# Side-chain recognition between a minibinder and ThiS

The starting design was a helical minibinder of 91 residues, set against the bacterial sulfur carrier protein ThiS. Every structure and effect described here was predicted, and none was measured.

Target sequence: MMTANNGETTGHYPTTTVNGEPYDPSGNETILDLVSARIGKTLRADGRTVDGSPLGIAVAINGAVIRRAQWAATPVRGVIDVVTAVQGG

Starting binder sequence: SIVNMIKQLLDFLEEEVRKPNPDKEVAKQILEDLQDALITLVPSARGVIEREMDKLFEILENNPPSEELVRKARAVAERMIRLKREEEANQ

A model of the two together, with the target as the first chain:
Amino acid sequence: MMTANNGETTGHYPTTTVNGEPYDPSGNETILDLVSARIGKTLRADGRTVDGSPLGIAVAINGAVIRRAQWAATPVRGVIDVVTAVQGG
Amino acid sequence: SIVNMIKQLLDFLEEEVRKPNPDKEVAKQILEDLQDALITLVPSARGVIEREMDKLFEILENNPPSEELVRKARAVAERMIRLKREEEANQ
């Protein structure tokens, strides 16, 4: 029980980071949600764009790649790397 | 690193084709992830990557997932990794 740290238990362990920065995910946020918000586009549940265009994005958690088909079922937790070929694209 | 992610994706593809009943849709999704990772590695080669990957998607469309698909995918990846190393050596 981690009550000795002034009663704030949600921020102690484990710490979620995205590209090296602390990140506070929303309650049921998934990798699909994270990627969609980051690129400003709605994605299909299988991680494809609505119009079928390639994303140029790769995601890893704790050094392990998360395939796009798994994004919708993968919670935002751990050391997350989102690698993109095109900034803002 | 992105090279490590590419290697993991190739391993996932190999694992899938070696299953008793490989899933064509799963294999296609792995190739899509591989394509994105390769474009991330060598953005300057996007056109070449897309053309090479289109050949693999066509093979998968017309054939069950196979070890030949894995070998071709590894060949594309090795070529792009080599190209990236050459780009870095010229900087």
């Amino acid at each position: 029980m981690m009550t000795a740290n002034n009663g704030e238990t949600t921020g102690h362990y484990p710490t979620t980071t995205v590209n090296g920065e602390p990140y506070d995910p929303s309650g049921n946020e998934t990798i699909l949600d994270l990627v969609s918000a980051r690129i400003g586009k709605t994605l299909r549940a299988d991680g494809r764009t609505v119009d079928g265009s390639p994303l140029g994005i790769a995601v890893a958690i704790n050094g392990a790649v998360i395939r796009r088909a798994q994004w919708a079922a993968t919670p935002v937790r751990g050391v997350i790397d989102v690698v993109t070929a095109v900034q803002g694209g | 690193s992105i090279v490590n992610m590419i290697k993991q994706l190739l391993d996932f593809l190999e694992e899938e084709v070696r299953k008793p009943n490989p899933d064509k849709e799963v294999a296609k999704q792995i190739l899509e992830d591989l394509q994105d990772a390769l474009i991330t590695l060598v953005p300057s080669a996007r056109g070449v990557i897309e053309r090479e990957m289109d050949k693999l998607f066509e093979i998968l469309e017309n054939n069950p997932p196979s070890e030949e698909l894995v070998r071709k995918a590894r060949a594309v990846a090795e070529r792009m990794i080599r190209l990236k190393r050459e780009e870095e050596a010229n900087q």

The binder's first helix lay across target residues A58 to R67, with binder Q8 hydrogen-bonding to the backbone of target G63 and V65. Its second helix presented acidic side chains to target R48 and R68, then ran past the target's L55–G56 loop to the strand carrying V83 and T84. Each variant was compared with the template, meaning the best design up to that point.

## 1. F12L + E68D

This pair was predicted to boost binding greatly and became the template. Binder F12, in the first helix, had rested against target V65 and R67, whereas leucine kept only R67. Binder position 68, in the fourth helix, made no lasting contact in either form. The contacts did not explain the gain, and neither edit was tested alone.

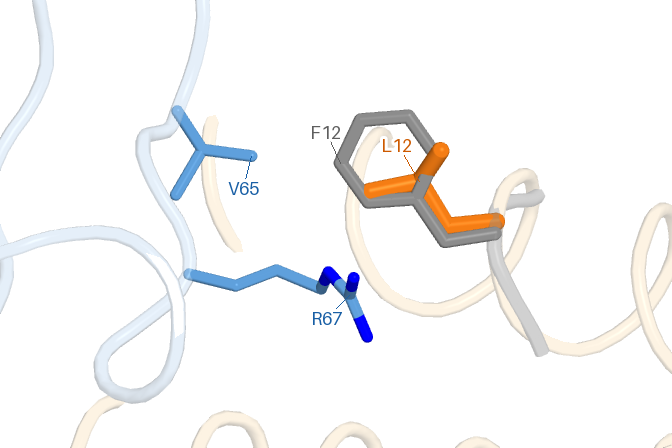
F12L beside target V65 and R67, with the old side chain gray, the new one orange and target residues blue. Throughout, dashed lines are the polar contacts of just the one model drawn; only those that persist from model to model count as bonds in the text.

## 2. D33I + I39W

Together, these second-helix edits were predicted to diminish binding sharply. Binder D33 had held target R68 through both a salt bridge and a backbone hydrogen bond, neither of which an isoleucine side chain can form. The binder adopted a different pose, with I33 against target G56, I57, A58 and T84, while W39 lacked the contact I39 had made with target P54.

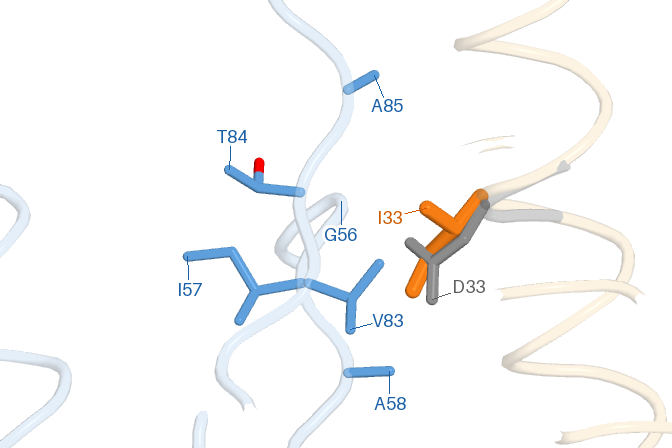
D33I near target G56, I57, A58 and T84, with the old binder laid onto the new pose.

## 3. K28L

K28L was predicted to boost binding and was carried forward. The lysine, in the binder's second helix, had placed a positive charge near target R48, whereas leucine only grazed that arginine. Relief of repulsion was thus a likelier cause than new packing.

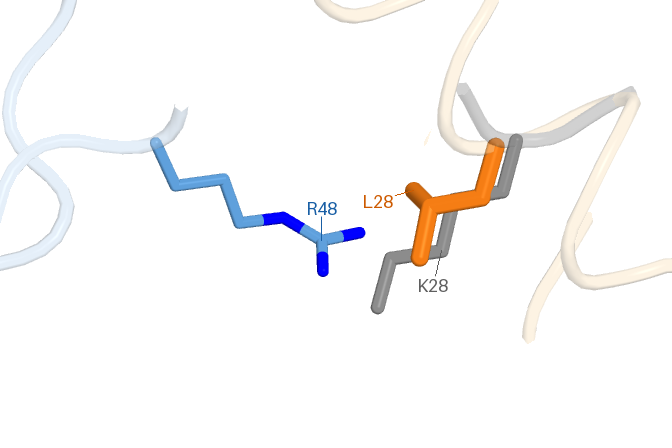
K28L beside target R48.

## 4. L12D + E32Q

Predicted binding was greatly diminished by L12D + E32Q, and the binder could not be placed reliably. In the template, L12 had leaned on target R67, and E32 had formed salt bridges with target R48 and R68. Removal of either the nonpolar surface or the bridging charge could have been responsible.

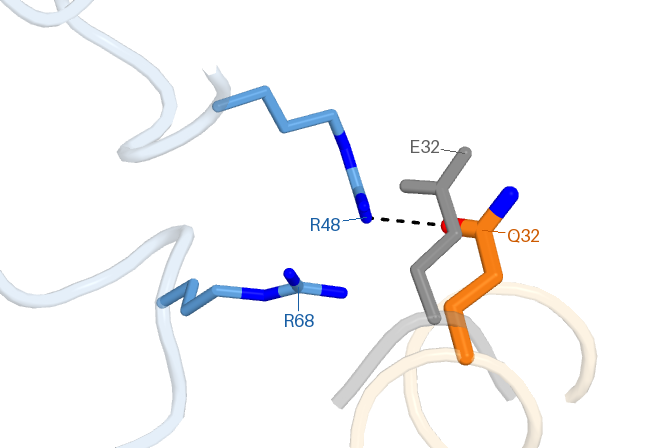
E32Q with target R48 and R68.

## 5. L12A + E32D

Shortening the same two side chains was also predicted to diminish binding steeply. Binder D32 kept both salt bridges and added a backbone hydrogen bond with target R68. However, A12 no longer reached target R67, and binder E25 lost its bridge to target R48. Keeping the charge at position 32 was not enough in this pairing.

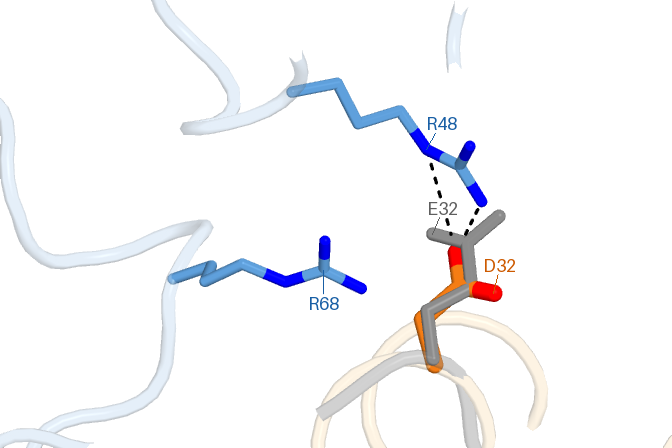
E32D with target R48 and R68.

## 6. L83K

L83K, in the binder's fourth helix, was predicted to diminish binding. Neither side chain engaged the target steadily, and the variant even gained contacts, from binder I30 to target R67 and from binder E32 to target R68. The interface offered no explanation, although lysine might have disturbed the binder's own packing.

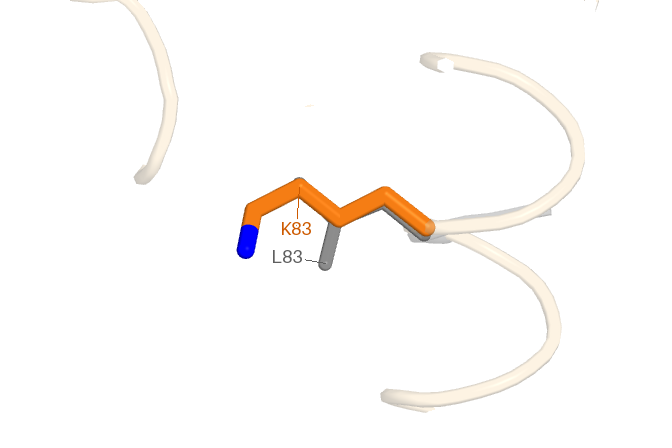
L83K, with no target residue close enough to be drawn.

## 7. E25D

The prediction for E25D was diminished binding. Aspartate, one methylene shorter than glutamate, lost the salt bridge from the second helix to target R48, suggesting that reach mattered as well as charge. Binder E32 also lost its bridge to target R68, and binder T40 its hydrogen bond to target I57. New contacts with target R67 and R68 apparently did not compensate.

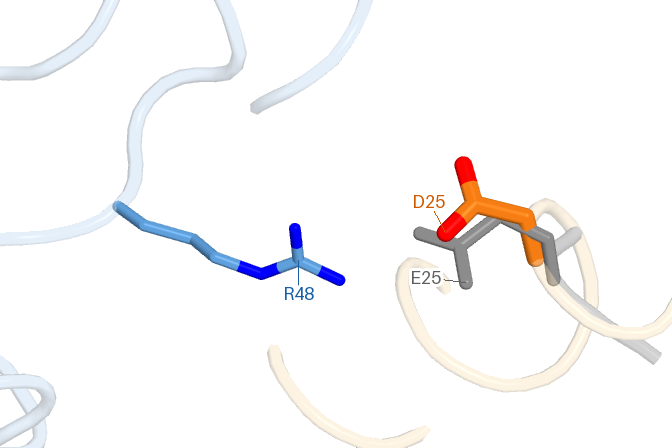
E25D with target R48.

## 8. K7Y

K7Y left predicted binding essentially unchanged and was not kept. Although it lay in the binder's first helix, position 7 made no persistent target contact as lysine or tyrosine, which probably explained its indifference.

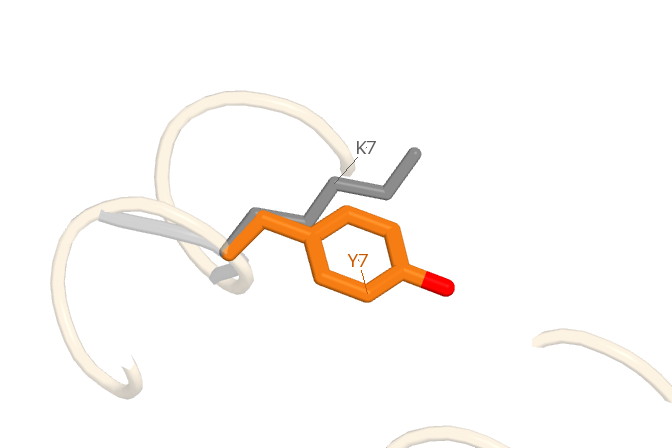
K7Y, with no target residue near enough to show.

## 9. D33Q + P43N

These edits were predicted to diminish binding severely, leaving no dependable pose. Glutamine removed the charge that binder D33 had paired with target R68, while asparagine replaced a loop proline that had touched target A85. The lost salt bridge was a plausible cause, but the two effects could not be separated.

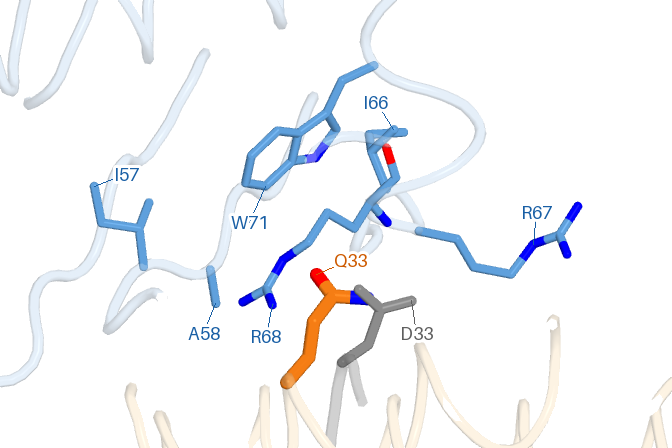
D33Q with target I57, A58, R67 and R68.

## 10. T40S + P43I

A boost in binding was predicted for T40S + P43I, and both edits entered the template. Binder T40, in the second helix, had hydrogen-bonded to the backbone of target G56 and I57. Serine gave up those bonds but stayed against target V83 and T84. In the following loop, I43 kept the contact with target A85 and may have offered it more nonpolar surface, though either edit could have supplied the gain.

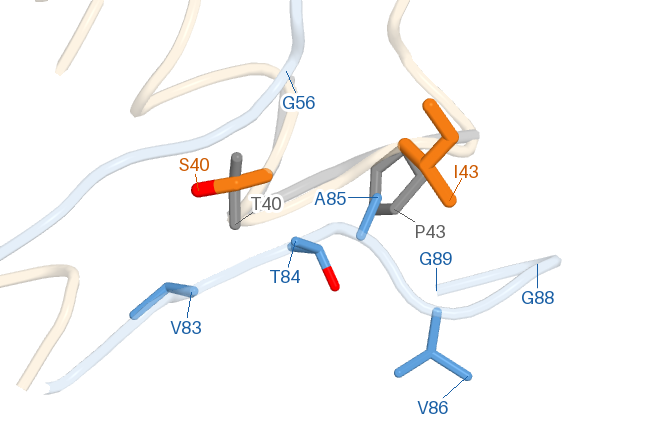
T40S + P43I near target G56, V83, T84 and A85.

## 11. D33H + L41P

This combination was predicted to diminish binding heavily, and the pose shifted. Binder H33 hydrogen-bonded to the backbone of target I57 and R68 but lacked aspartate's salt bridge, and binder E25 parted from target R48. Position 41, previously without steady contact, only brushed target V86 and Q87 as proline. Having no backbone amide hydrogen, proline may also have distorted the second helix.

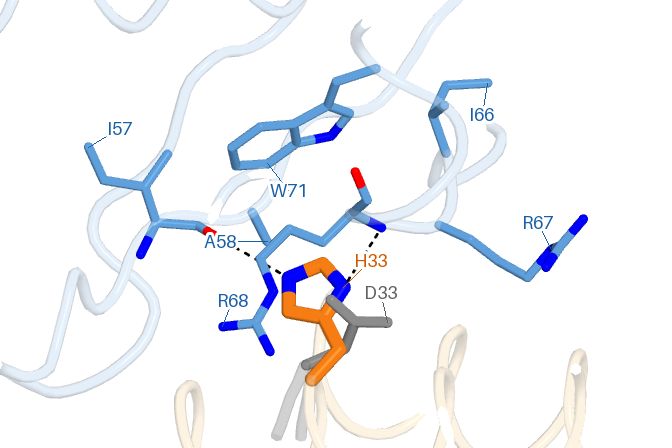
D33H with target I57, A58, R67 and R68.

## 12. D36I

On its own, D36I was predicted to diminish binding greatly, and no credible pose remained. From the second helix, binder D36 had hydrogen-bonded to the backbone of target L55 and G56 while forming a salt bridge with target R68. A hydrocarbon side chain can do neither, so the carboxylate appeared to be an anchor joining two target loops.

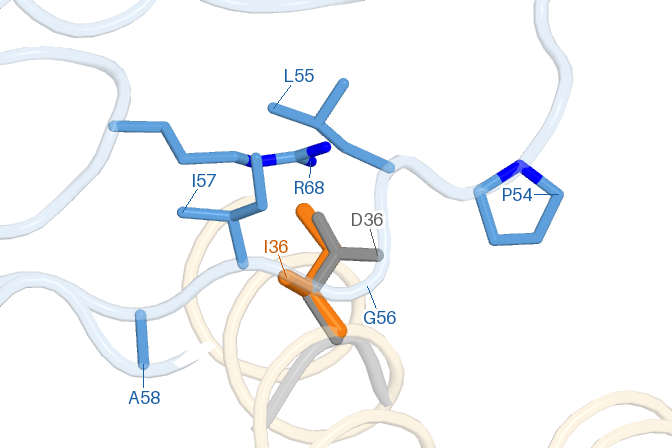
D36I near target L55, G56 and R68, with the variant laid onto the earlier design's pose.

## 13. S40A

S40A was predicted to boost binding and joined the template. Alanine sat against target V83 and T84 as serine had, and binder M5 gained a contact with target V83. Serine's hydroxyl had made no hydrogen bond to the target, so removing it plausibly spared the cost of burying a polar group. Alanine also suits a helix better.

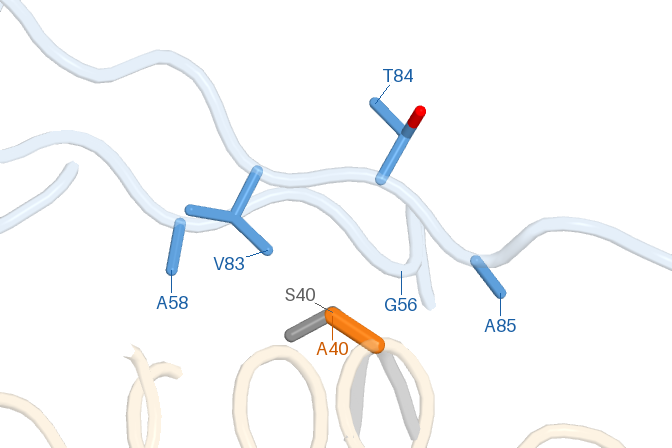
S40A near target G56, V83 and T84.

## 14. E32S + A37I

Binding was predicted to diminish markedly with these second-helix edits. Binder S32 exchanged salt bridges to target R48 and R68 for a hydrogen bond to R68. I37 pressed against target A58, which alanine had scarcely reached, but binder E25 and E50 lost their contacts with target R48 and P54, respectively. The lost charge pairs, the added bulk or both may have been at fault.

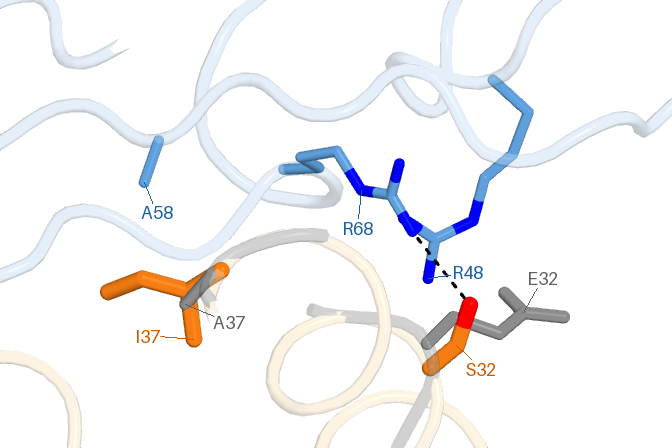
E32S + A37I with target R48, A58 and R68.

## 15. M5Y + Q8V

This first-helix pair was predicted to diminish binding drastically. Binder M5 had spread over target A58, V59, A60, V65 and V83, while Q8 had bonded to the backbone of target G63 and V65. The variant took a different pose, with Y5 against target G56, I57 and V83 to A85, and V8 against target V83. Tyrosine may have fitted the original patch poorly, and valine could not replace glutamine's hydrogen bonds.

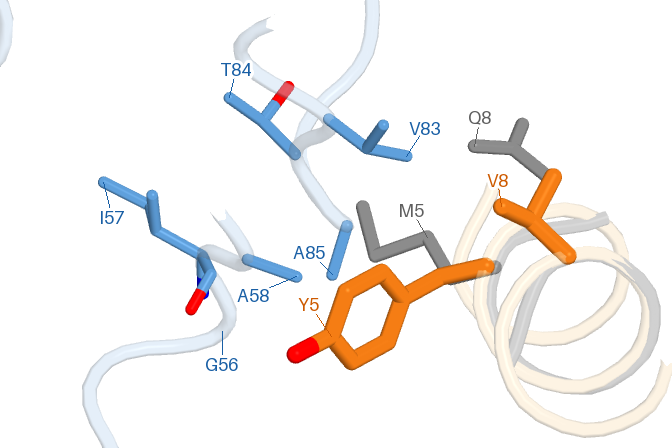
M5Y + Q8V near target G56, I57, V83 and T84, with the old binder laid onto the new pose.

## 16. I2E + E50Q

I2E + E50Q diminished predicted binding. Binder position 2 still touched target V83, and position 50, in the third helix, still touched target P54, but binder E32 lost its bridge to target R68. Placing a charge against valine may have carried a cost, though that edit was not isolated.

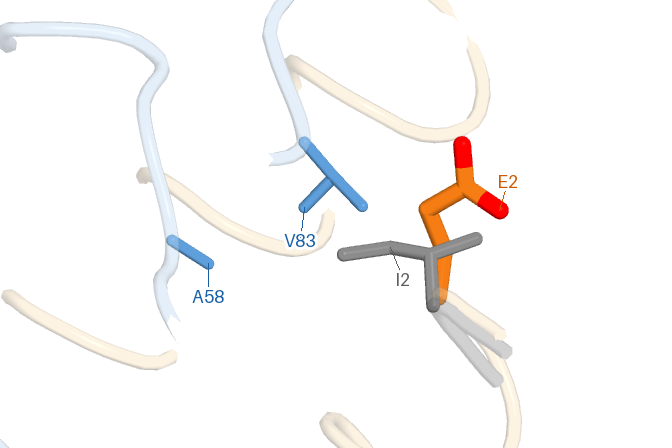
I2E beside target A58 and V83.

## 17. M5Q + A40V

The prediction for this pair was greatly diminished binding. Binder Q5 left most of methionine's nonpolar patch for target A64 and V65, and position 40 moved from target V83 and T84 to V65. As the pose shifted, binder Q8 lost its backbone hydrogen bonds. Polarity at position 5 or a poor fit at position 40 could have driven the shift.

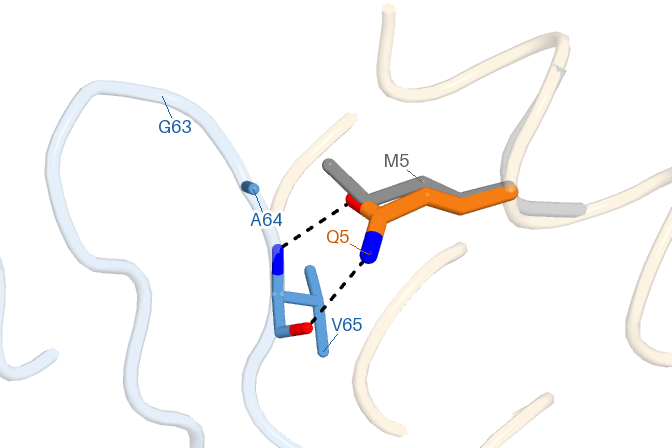
M5Q near target G63, A64 and V65, with the old binder laid onto the new pose.

## The resulting design

Variant 13 was the best overall. Relative to the start it carried F12L + K28L + T40A + P43I + E68D, which together were predicted to boost binding greatly, with a confidently modelled interface.

Final binder sequence: SIVNMIKQLLDLLEEEVRKPNPDKEVALQILEDLQDALIALVISARGVIEREMDKLFEILENNPPSEDLVRKARAVAERMIRLKREEEANQ

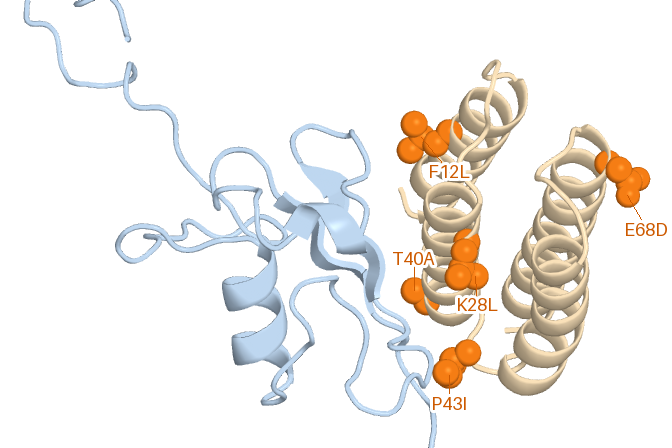
The whole final complex, with the target pale blue, the binder pale orange and side chains that differ from the start as orange spheres.

## What ThiS wants from a binder

The predictions favored an acidic face on the binder's second helix, with E25 and E32 reaching target R48, and E32, D33 and D36 surrounding target R68. Single edits supported glutamate's length at position 25, aspartate at 36, and neutral leucine over lysine at 28. The evidence for positions 32 and 33 came only from paired edits.

Beside these charges, the predictions favored modest nonpolar side chains on the binder: M5 on the patch around target A58, L12 against target R67, A40 against target V83 and T84, and I43 against target A85. Binder Q8 supplied hydrogen bonds to the target backbone. Of these positions, only 40 was tested alone.

The changes to avoid, by the same predictions, were neutralizing or shortening the second helix's interface acids, placing positive charge near target R48, and putting charged or polar groups on the first helix's nonpolar contacts.